# Mutations in a minibinder against Thalassobaculum Ap4A hydrolase

Target, diadenosine tetraphosphate (Ap4A) hydrolase from Thalassobaculum: MTDCLFCDVVRNGAEAANRIAEFEHSVAVVHFQQAFRGRCILVLKPHYVDVLEVPGDVHAALNDDLRRLGRAVRAAFRPDRINYSNFGNVEPHVHWQLIPRYRDDGYWGGPPPMPETKLPLLADATYREIAEKIRSKL

Starting minibinder, 76 residues: MSVKEILERMSDEELEELLEALAESGNFNDPKLRRILLRNFREYFERYKDSEDSWLLHEVLRFQARQILARRRRAQ

Modelled complex:
């Protein structure tokens, strides 16, 4: 059994303020740092540590969910682009970050920086509003 | 040991202190938050302190500490 924090996020369910949606095989949540407004995470429900180990039908469903979530983020926030990242060096549970990019975000020519751990948390109501804005466009 | 198991061992006062610190800072180097994390969550702190996934530890701690306190208040 793994003490995986992404598994904990999946288990938090609908009561979490930042929950956008639950799909068949994934959960979408708002990232708590919103310097890139609309930033969210798509977390695979079953615990796989590498996309190469994900069963084909599950991986296809995850990719469909990614595109659905991406379209909703685009409609809700009208970014100039969305960056998609699938890392996992520290917590390898398969997940995608969707990072809306704006020409004036200060980093346009390159990838976004690591999330700023120095920024304070926003209020739960704010995360809920962002989640609802994205959810309304699914 | 899971985050939930560690939190369950903490007193209500310790959980409230943690939640206050989490609400005040997302920065794991904030002295108050750092002290609480090193005291109770050292292995998680060391794993996540410089990670792009540091937000994940912050989120799980906040949500689960609230859930435990709510459960304990209902039992009183």
């Amino acid at each position: 059994m793994t003490d995986c924090l992404f598994c904990d996020v999946v288990r938090n369910g609908a009561e979490a303020a930042n929950r956008i949606a639950e799909f068949e095989h994934s959960v979408a949540v708002v990232h708590f740092q919103q310097a890139f407004r609309g930033r969210c995470i798509l977390v695979l429900k079953p615990h796989y540590v590498d996309v190469l180990e994900v069963p084909g039908d599950v991986h296809a469903a995850l990719n469909d969910d990614l595109r659905r979530l991406g379209r909703a983020v685009r409609a809700a926030f009208r970014p100039d682009r969305i960056n998609y990242s699938n890392f996992g060096n520290v917590e390898p549970h398969v997940h995608w970050q969707l990072i809306p990019r704006y020409r004036d975000d200060g980093y346009w020519g390159g990838p976004p920086p690591m999330p700023e751990t120095k920024l304070p948390l926003l209020a739960d109501a704010t995360y809920r509003e962002i989640a609802e804005k994205i959810r309304s466009k699914l | 040991m899971s985050v939930k198991e560690i939190l369950e061992r903490m007193s209500d006062e310790e959980l409230e202190e943690l939640l206050e610190a989490l609400a005040e800072s997302g920065n794991f180097n904030d002295p108050k938050l750092r002290r609480i994390l090193l005291r109770n969550f050292r292995e998680y702190f060391e794993r996540y302190k410089d990670s792009e996934d540091s937000w994940l530890l912050h989120e799980v701690l906040r949500f689960q500490a609230r859930q435990i306190l709510a459960r304990r208040r209902r039992a009183q």

The site includes a hydrophobic patch at target L5 and F6 and a surface formed by target H31, F32, I41 and L121. The binder meets it mainly through helix 4. Binder L56, L57 and V60 lie against target L5, binder W55 contacts target F6, H31, F32 and I41, and binder R62 and R66 form salt bridges with target D124. Helix 3 and the binder's loops supply further contacts.

All structures and changes in binding described here come from computation, not measurement. Each design mutates the working design, the best binder found up to that point.

## S54T

In the S54T variant, binding is predicted to be as strong as in the starting design. Binder S54, in helix 4, only grazes target T117, and threonine finds no lasting contact. The hydrogen bond from binder W55 to target H31 disappears without evident cost. The mutation is not kept.

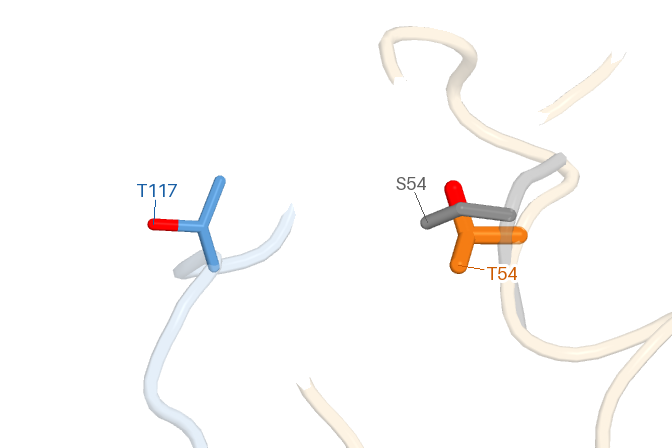
S54T near target T117, with the old side chain in gray, the new one in orange and the target residue in blue. These views use one predicted model apiece and draw its polar contacts as dashes; some don't hold up in repeat predictions, and the text doesn't count them.

## Q64Y

Q64Y leaves the binder's predicted hold neither tighter nor looser. The glutamine in helix 4 brushes target D8 and N12, whereas tyrosine packs against and hydrogen-bonds to both. Losses elsewhere may offset this: binder Y44 leaves target L5, and binder W55 loses its hydrogen bond to target H31. Glutamine stays.

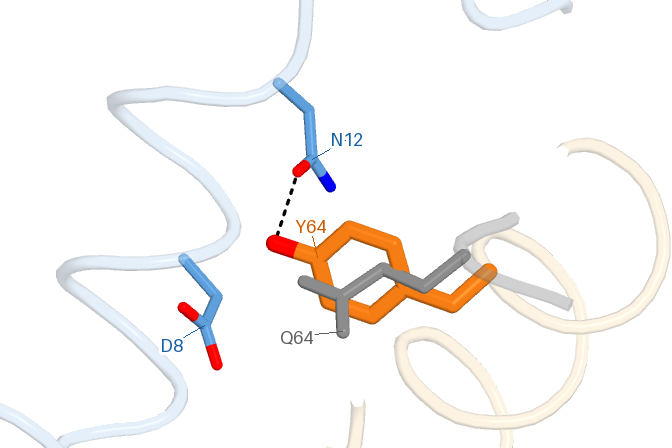
Q64Y with target D8 and N12.

## Q64N+R66N

Carrying Q64N+R66N, the modelled complex appears as stable as the working design. Neither new asparagine in helix 4 keeps a target contact, so the salt bridge from binder R66 to target D124 is gone. That bridge may be dispensable because binder R62 pairs with the same aspartate. Neither mutation is kept.

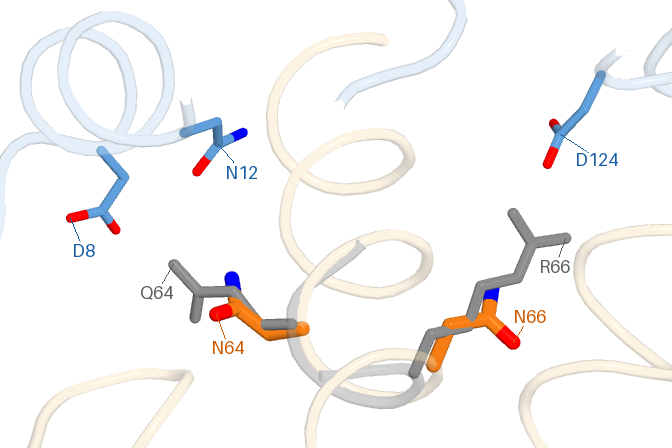
Q64N+R66N with target D8, N12 and D124.

## L56Y

L56Y is predicted to be a setback. The leucine in helix 4 rests on target L5 and F6, but tyrosine retains only F6. The binder shifts, separating its V60 from target D8 and its F63 from target N12. A larger ring with a polar tip probably fits this hydrophobic patch poorly. Leucine stays.

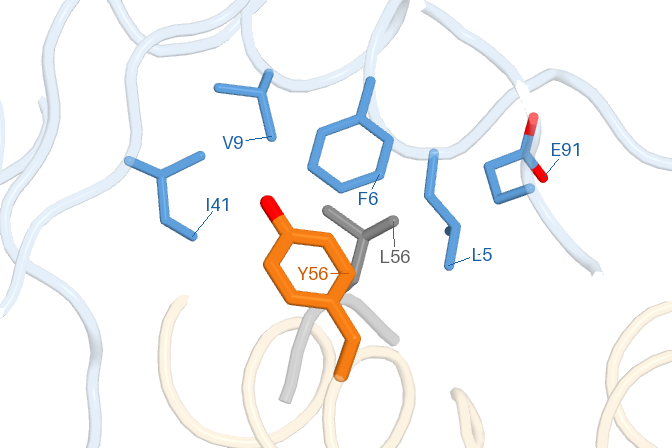
L56Y among target L5, F6, V9, I41 and E91.

## E59T

In the E59T variant, computed binding matches that of the working design. Binder E59, in helix 4, hydrogen-bonds to target N18, while the shorter threonine scarcely reaches target N18 and F32. Other contacts rearrange, and the result suggests that the glutamate contributes little overall. Threonine is not adopted.

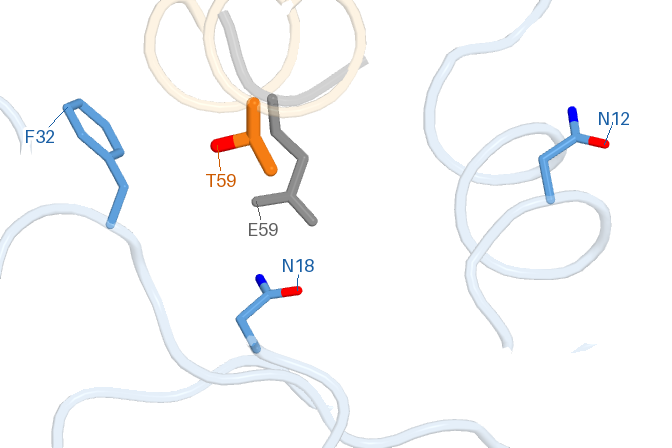
E59T with target N12, N18 and F32.

## E59F

E59F tightens the binder's predicted hold. In place of the hydrogen bond to target N18, phenylalanine packs against target N18, F32 and Y127. Binder R62 also gains a hydrogen bond to the backbone of target L122, although binder V60 leaves target L5 and D8. Since removing the charge with threonine changes little, the benefit probably comes from a large ring filling space beside the target's aromatic residues. This becomes the working design.

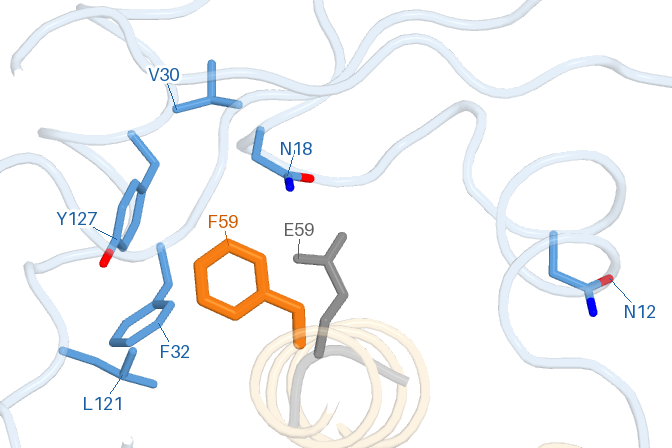
E59F among target N18, V30, F32, L121 and Y127.

## N27D

With N27D, the modelled complex appears about as stable as the working design. This binder loop residue stays against target K118 but loses its backbone hydrogen bond to target T117. Although aspartate brings a negative charge near the lysine, no salt bridge appears. The working design is unchanged.

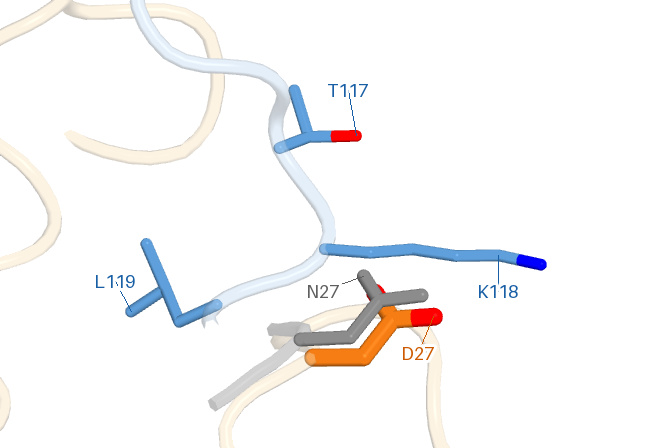
N27D beside target T117, K118 and L119.

## K4R+N27D+Q64N

K4R+N27D+Q64N is predicted to be an improvement. Binder R4, in helix 1, skims target D8 and N12 as the lysine does. The backbone hydrogen bond of binder residue 27 moves from target T117 to K118. Binder N64 hydrogen-bonds to target D8, as glutamine does in the working design, and binder V60 regains target L5 and D8.

That restored packing may help, but no single mutation can be credited, and N27D alone is neutral. All three are carried forward.

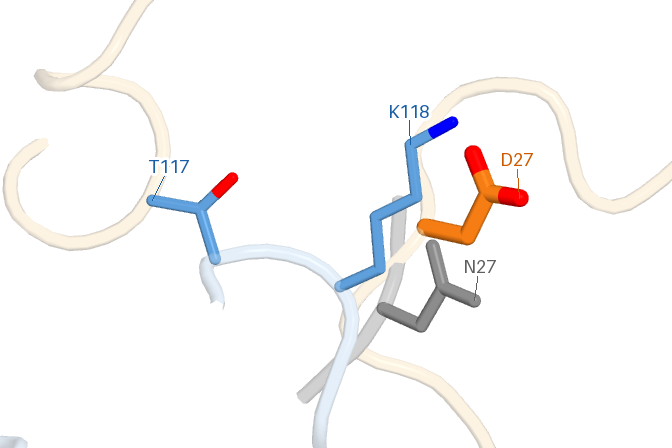
N27D with target T117 and K118.

## S51T+R66K

In the S51T+R66K variant, predicted binding is stronger than in the working design. Binder residue 51, in the loop before helix 4, still lies against target V90, and binder K66 preserves the salt bridge to target D124. Binder D53 now also meets target V90. Threonine's extra methyl group may suit the valine, but the effects of the two mutations cannot be separated. Both join the working design.

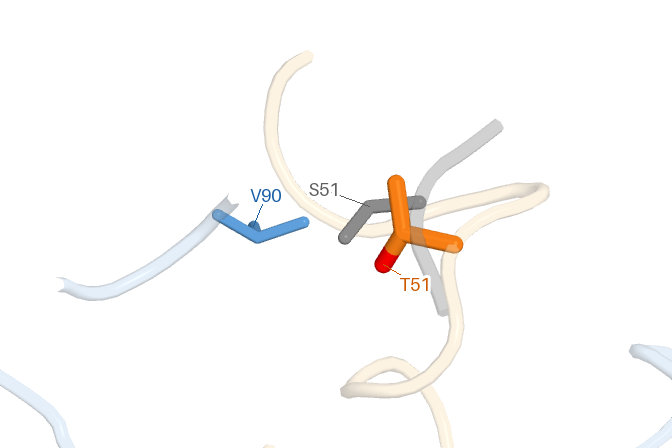
S51T beside target V90.

## F63I

F63I loosens the binder's predicted hold. The phenylalanine in helix 4 spans target V9, N12, G13 and A16, whereas isoleucine reaches only A16. Binder E43 and Y44 also lose target M1 and T2, respectively, and new contacts elsewhere do not compensate. A broad ring probably covers this stretch of small residues better than a short, branched chain. Phenylalanine stays.

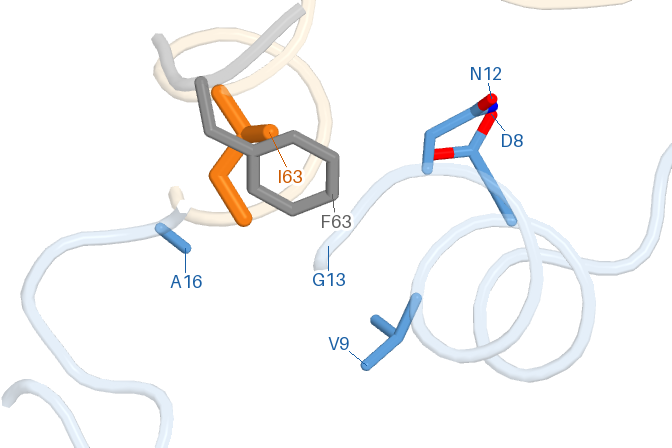
F63I with target D8, V9, N12, G13 and A16.

## R47K+E52D+R62K

Carrying R47K+E52D+R62K, the computed complex appears as stable as the working design. In helix 3, binder K47 keeps arginine's hydrogen bond to target T2 and salt bridge to target E91, but trades a hydrogen bond to the backbone of target V90 for packing. Binder loop residue 52 still meets target M114, and binder K62 still pairs with target D124. Conserved charges and partners plausibly explain the tolerance. None is kept.

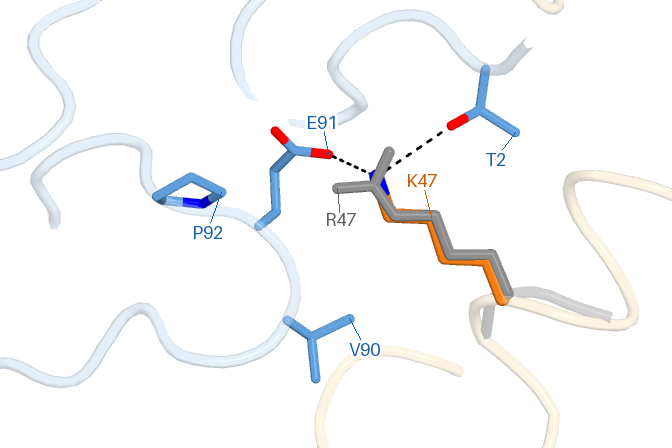
R47K among target T2, V90, E91 and P92.

## E52D

E52D alone is predicted to be a wash. Either acidic side chain rests against target M114, so its exact length seems unimportant in this loop. Binder D53 slips away from target V90 with no apparent penalty. Glutamate stays.

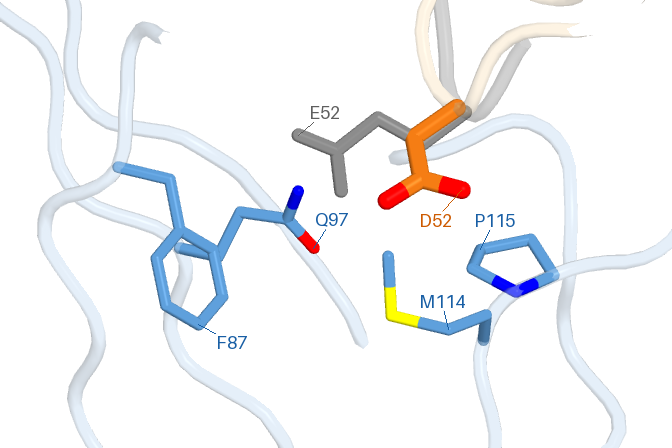
E52D with target F87, Q97, M114 and P115.

## L38E

In the L38E variant, binding is expected to be as strong as in the working design. Neither leucine nor glutamate at this helix 3 position has a persistent target contact, which probably explains why the added charge matters little. The mutation is set aside.

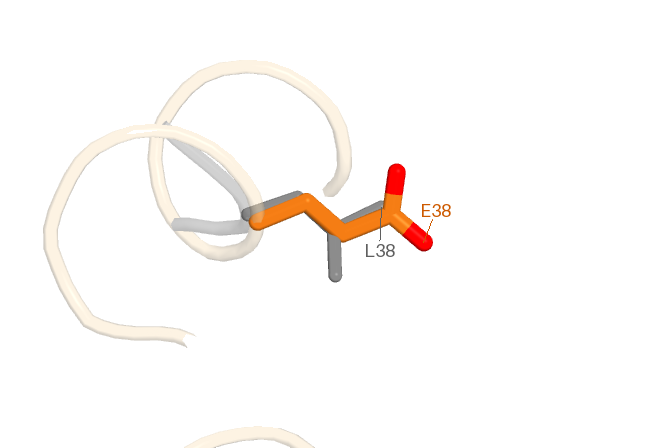
L38E, with no target residue near enough to be drawn.

## D30E+D53I

D30E+D53I makes the computed hold neither tighter nor looser. Of these binder loop positions, residue 30 remains without a target partner and residue 53 remains against target V90. Binder F63 slides from target V9, N12 and G13 to target A17 and N18. Offering the valine a hydrophobic neighbor brings no net gain in this pair, and neither mutation is kept.

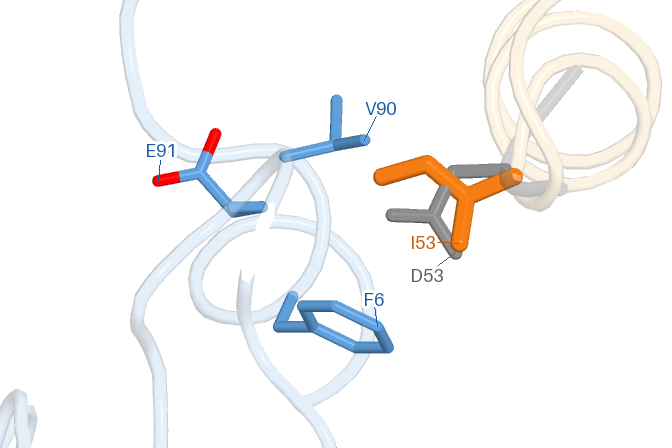
D53I with target F6, V90 and E91.

## S54K

With S54K, the modelled complex appears no more or less stable than the working design. Lysine, like serine, makes only glancing contact with target T117, while binder E52 and D53 lose target M114 and V90, respectively. Together with S54T, this suggests that the position contributes little. Serine stays.

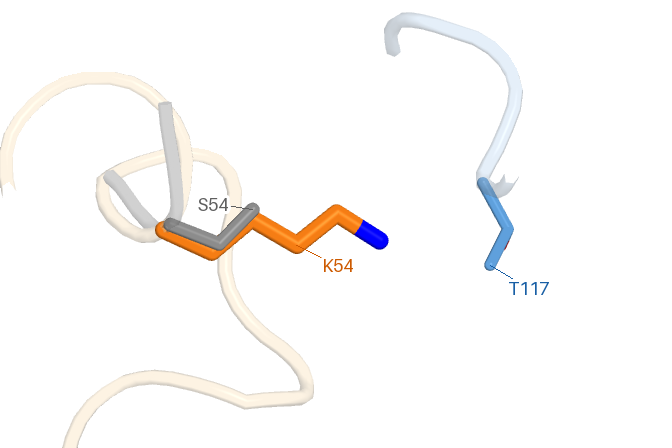
S54K near target T117.

## D27L+W55I+N64I

D27L+W55I+N64I is predicted to be a large setback. In helix 4, binder W55 hydrogen-bonds to target H31 and packs against target H31, F32 and I41. Isoleucine loses the hydrogen bond and target I41, while picking up target P115. Binder I64 cannot reproduce asparagine's hydrogen bond to target D8. In the loop, binder L27 extends its contact from target K118 to T117 and L119.

Loss of the large indole ring is a plausible cause, but none of these mutations is tested alone. All are discarded.

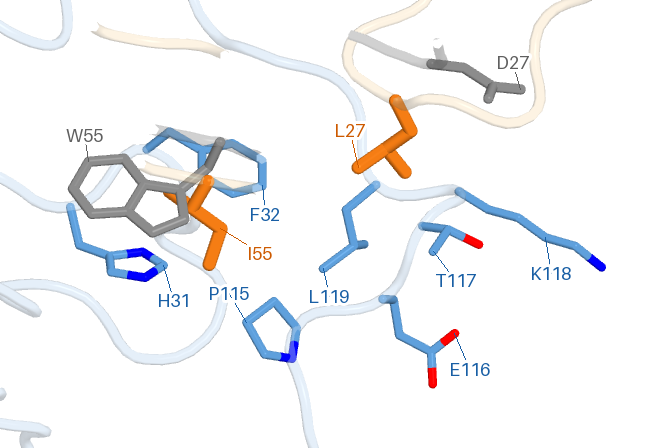
W55I and D27L with target H31, F32, P115, T117, K118 and L119.

## R47K+K49R

In the R47K+K49R variant, predicted binding is level with the working design. Binder K47 again preserves the links to target T2 and E91, suggesting that either basic residue serves here. Binder loop residue 49 has no regular target partner as lysine or arginine. Neither mutation is adopted.

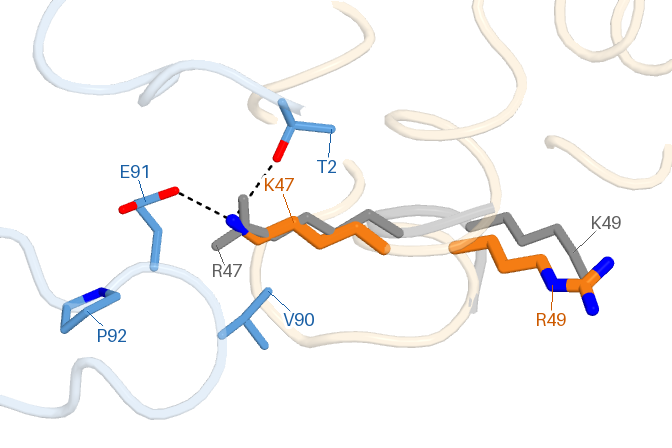
R47K+K49R with target T2, V90, E91 and P92.

## E52D+L56F+F63M

E52D+L56F+F63M gives a looser predicted hold. Binder D52 adds target P115 to its contact with target M114, and binder F56 keeps target L5 and F6 while reaching target V9. Binder M63 retains target N12, G13 and A16 but loses V9.

Because E52D alone is neutral, the cost probably lies with binder position 56, 63 or both, consistent with L56Y and F63I. The contacts alone do not explain the decline. The working design is unchanged.

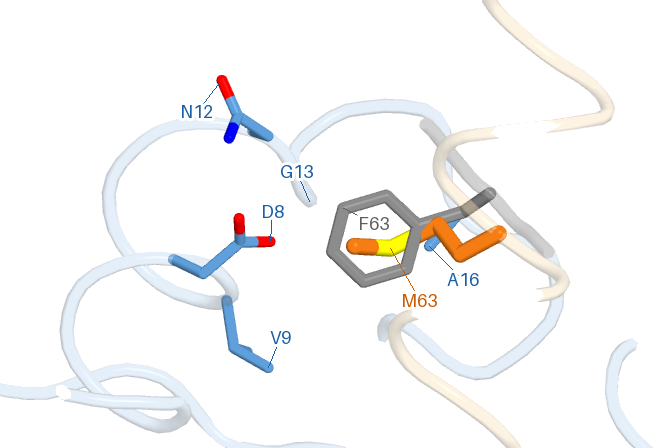
F63M with target D8, V9, N12, G13 and A16.

## A23L

A23L is expected to make little difference. In helix 2, alanine and leucine alike only skirt target L121, so the extra bulk seems to find little to cover. Binder F59 gains target V9 and binder F63 gains target D8, without a net benefit. Alanine stays.

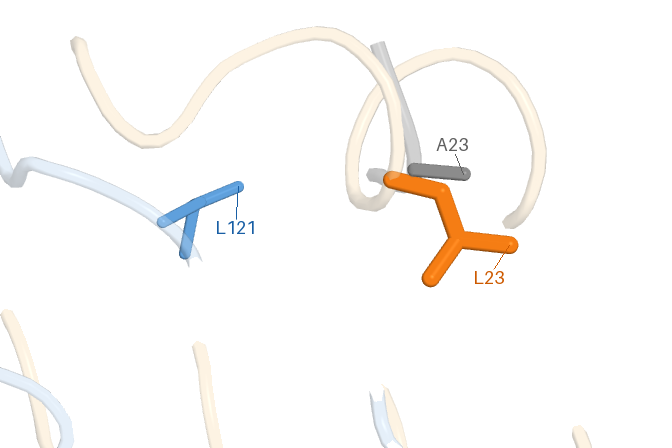
A23L near target L121.

## K4R+N27D+S51T+E59F+Q64N+R66K

The best design overall carries K4R+N27D+S51T+E59F+Q64N+R66K. It is predicted to bind far better than the starting design, and its interface is modelled with confidence.

Final sequence: MSVREILERMSDEELEELLEALAESGDFNDPKLRRILLRNFREYFERYKDTEDSWLLHFVLRFNAKQILARRRRAQ

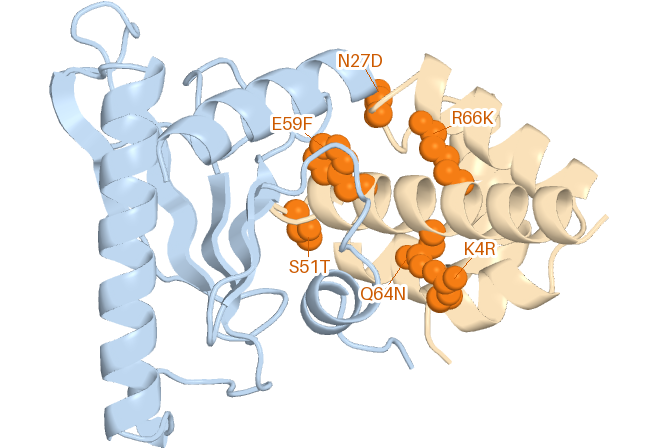
The whole final complex, with the target in pale blue, the binder in pale orange and side chains that differ from the start as orange spheres.

## What the target wants from a binder

The predictions favor a helix 4 face of well-fitted hydrophobic side chains. Binder position 59 prefers phenylalanine against target N18, F32 and Y127, the only gain traced to a single mutation. Position 63 likewise prefers phenylalanine, spread across target V9, N12, G13 and A16, while position 56 prefers leucine on target L5 and F6. Binder W55, against target H31, F32 and I41, is probably worth preserving, although the evidence comes from a combined change.

Around this core, the favored design has polar side chains: binder N64 bonds to target D8, a basic residue at binder position 47 pairs with target E91, and basic residues at binder positions 62 and 66 face target D124. Lysine and arginine both appear acceptable, and the bridge from position 66 may be optional. Binder Y44 and Y48 help cover target L5, with binder T51 on target V90 and binder D27 on target K118.

The predictions argue against tyrosine at binder position 56 and isoleucine at 63, and against the combinations containing L56F+F63M or D27L+W55I+N64I. The substitutions tried at peripheral binder positions 23, 30, 38, 49 and 54 bring no evident benefit, and added contacts do not by themselves ensure stronger predicted binding.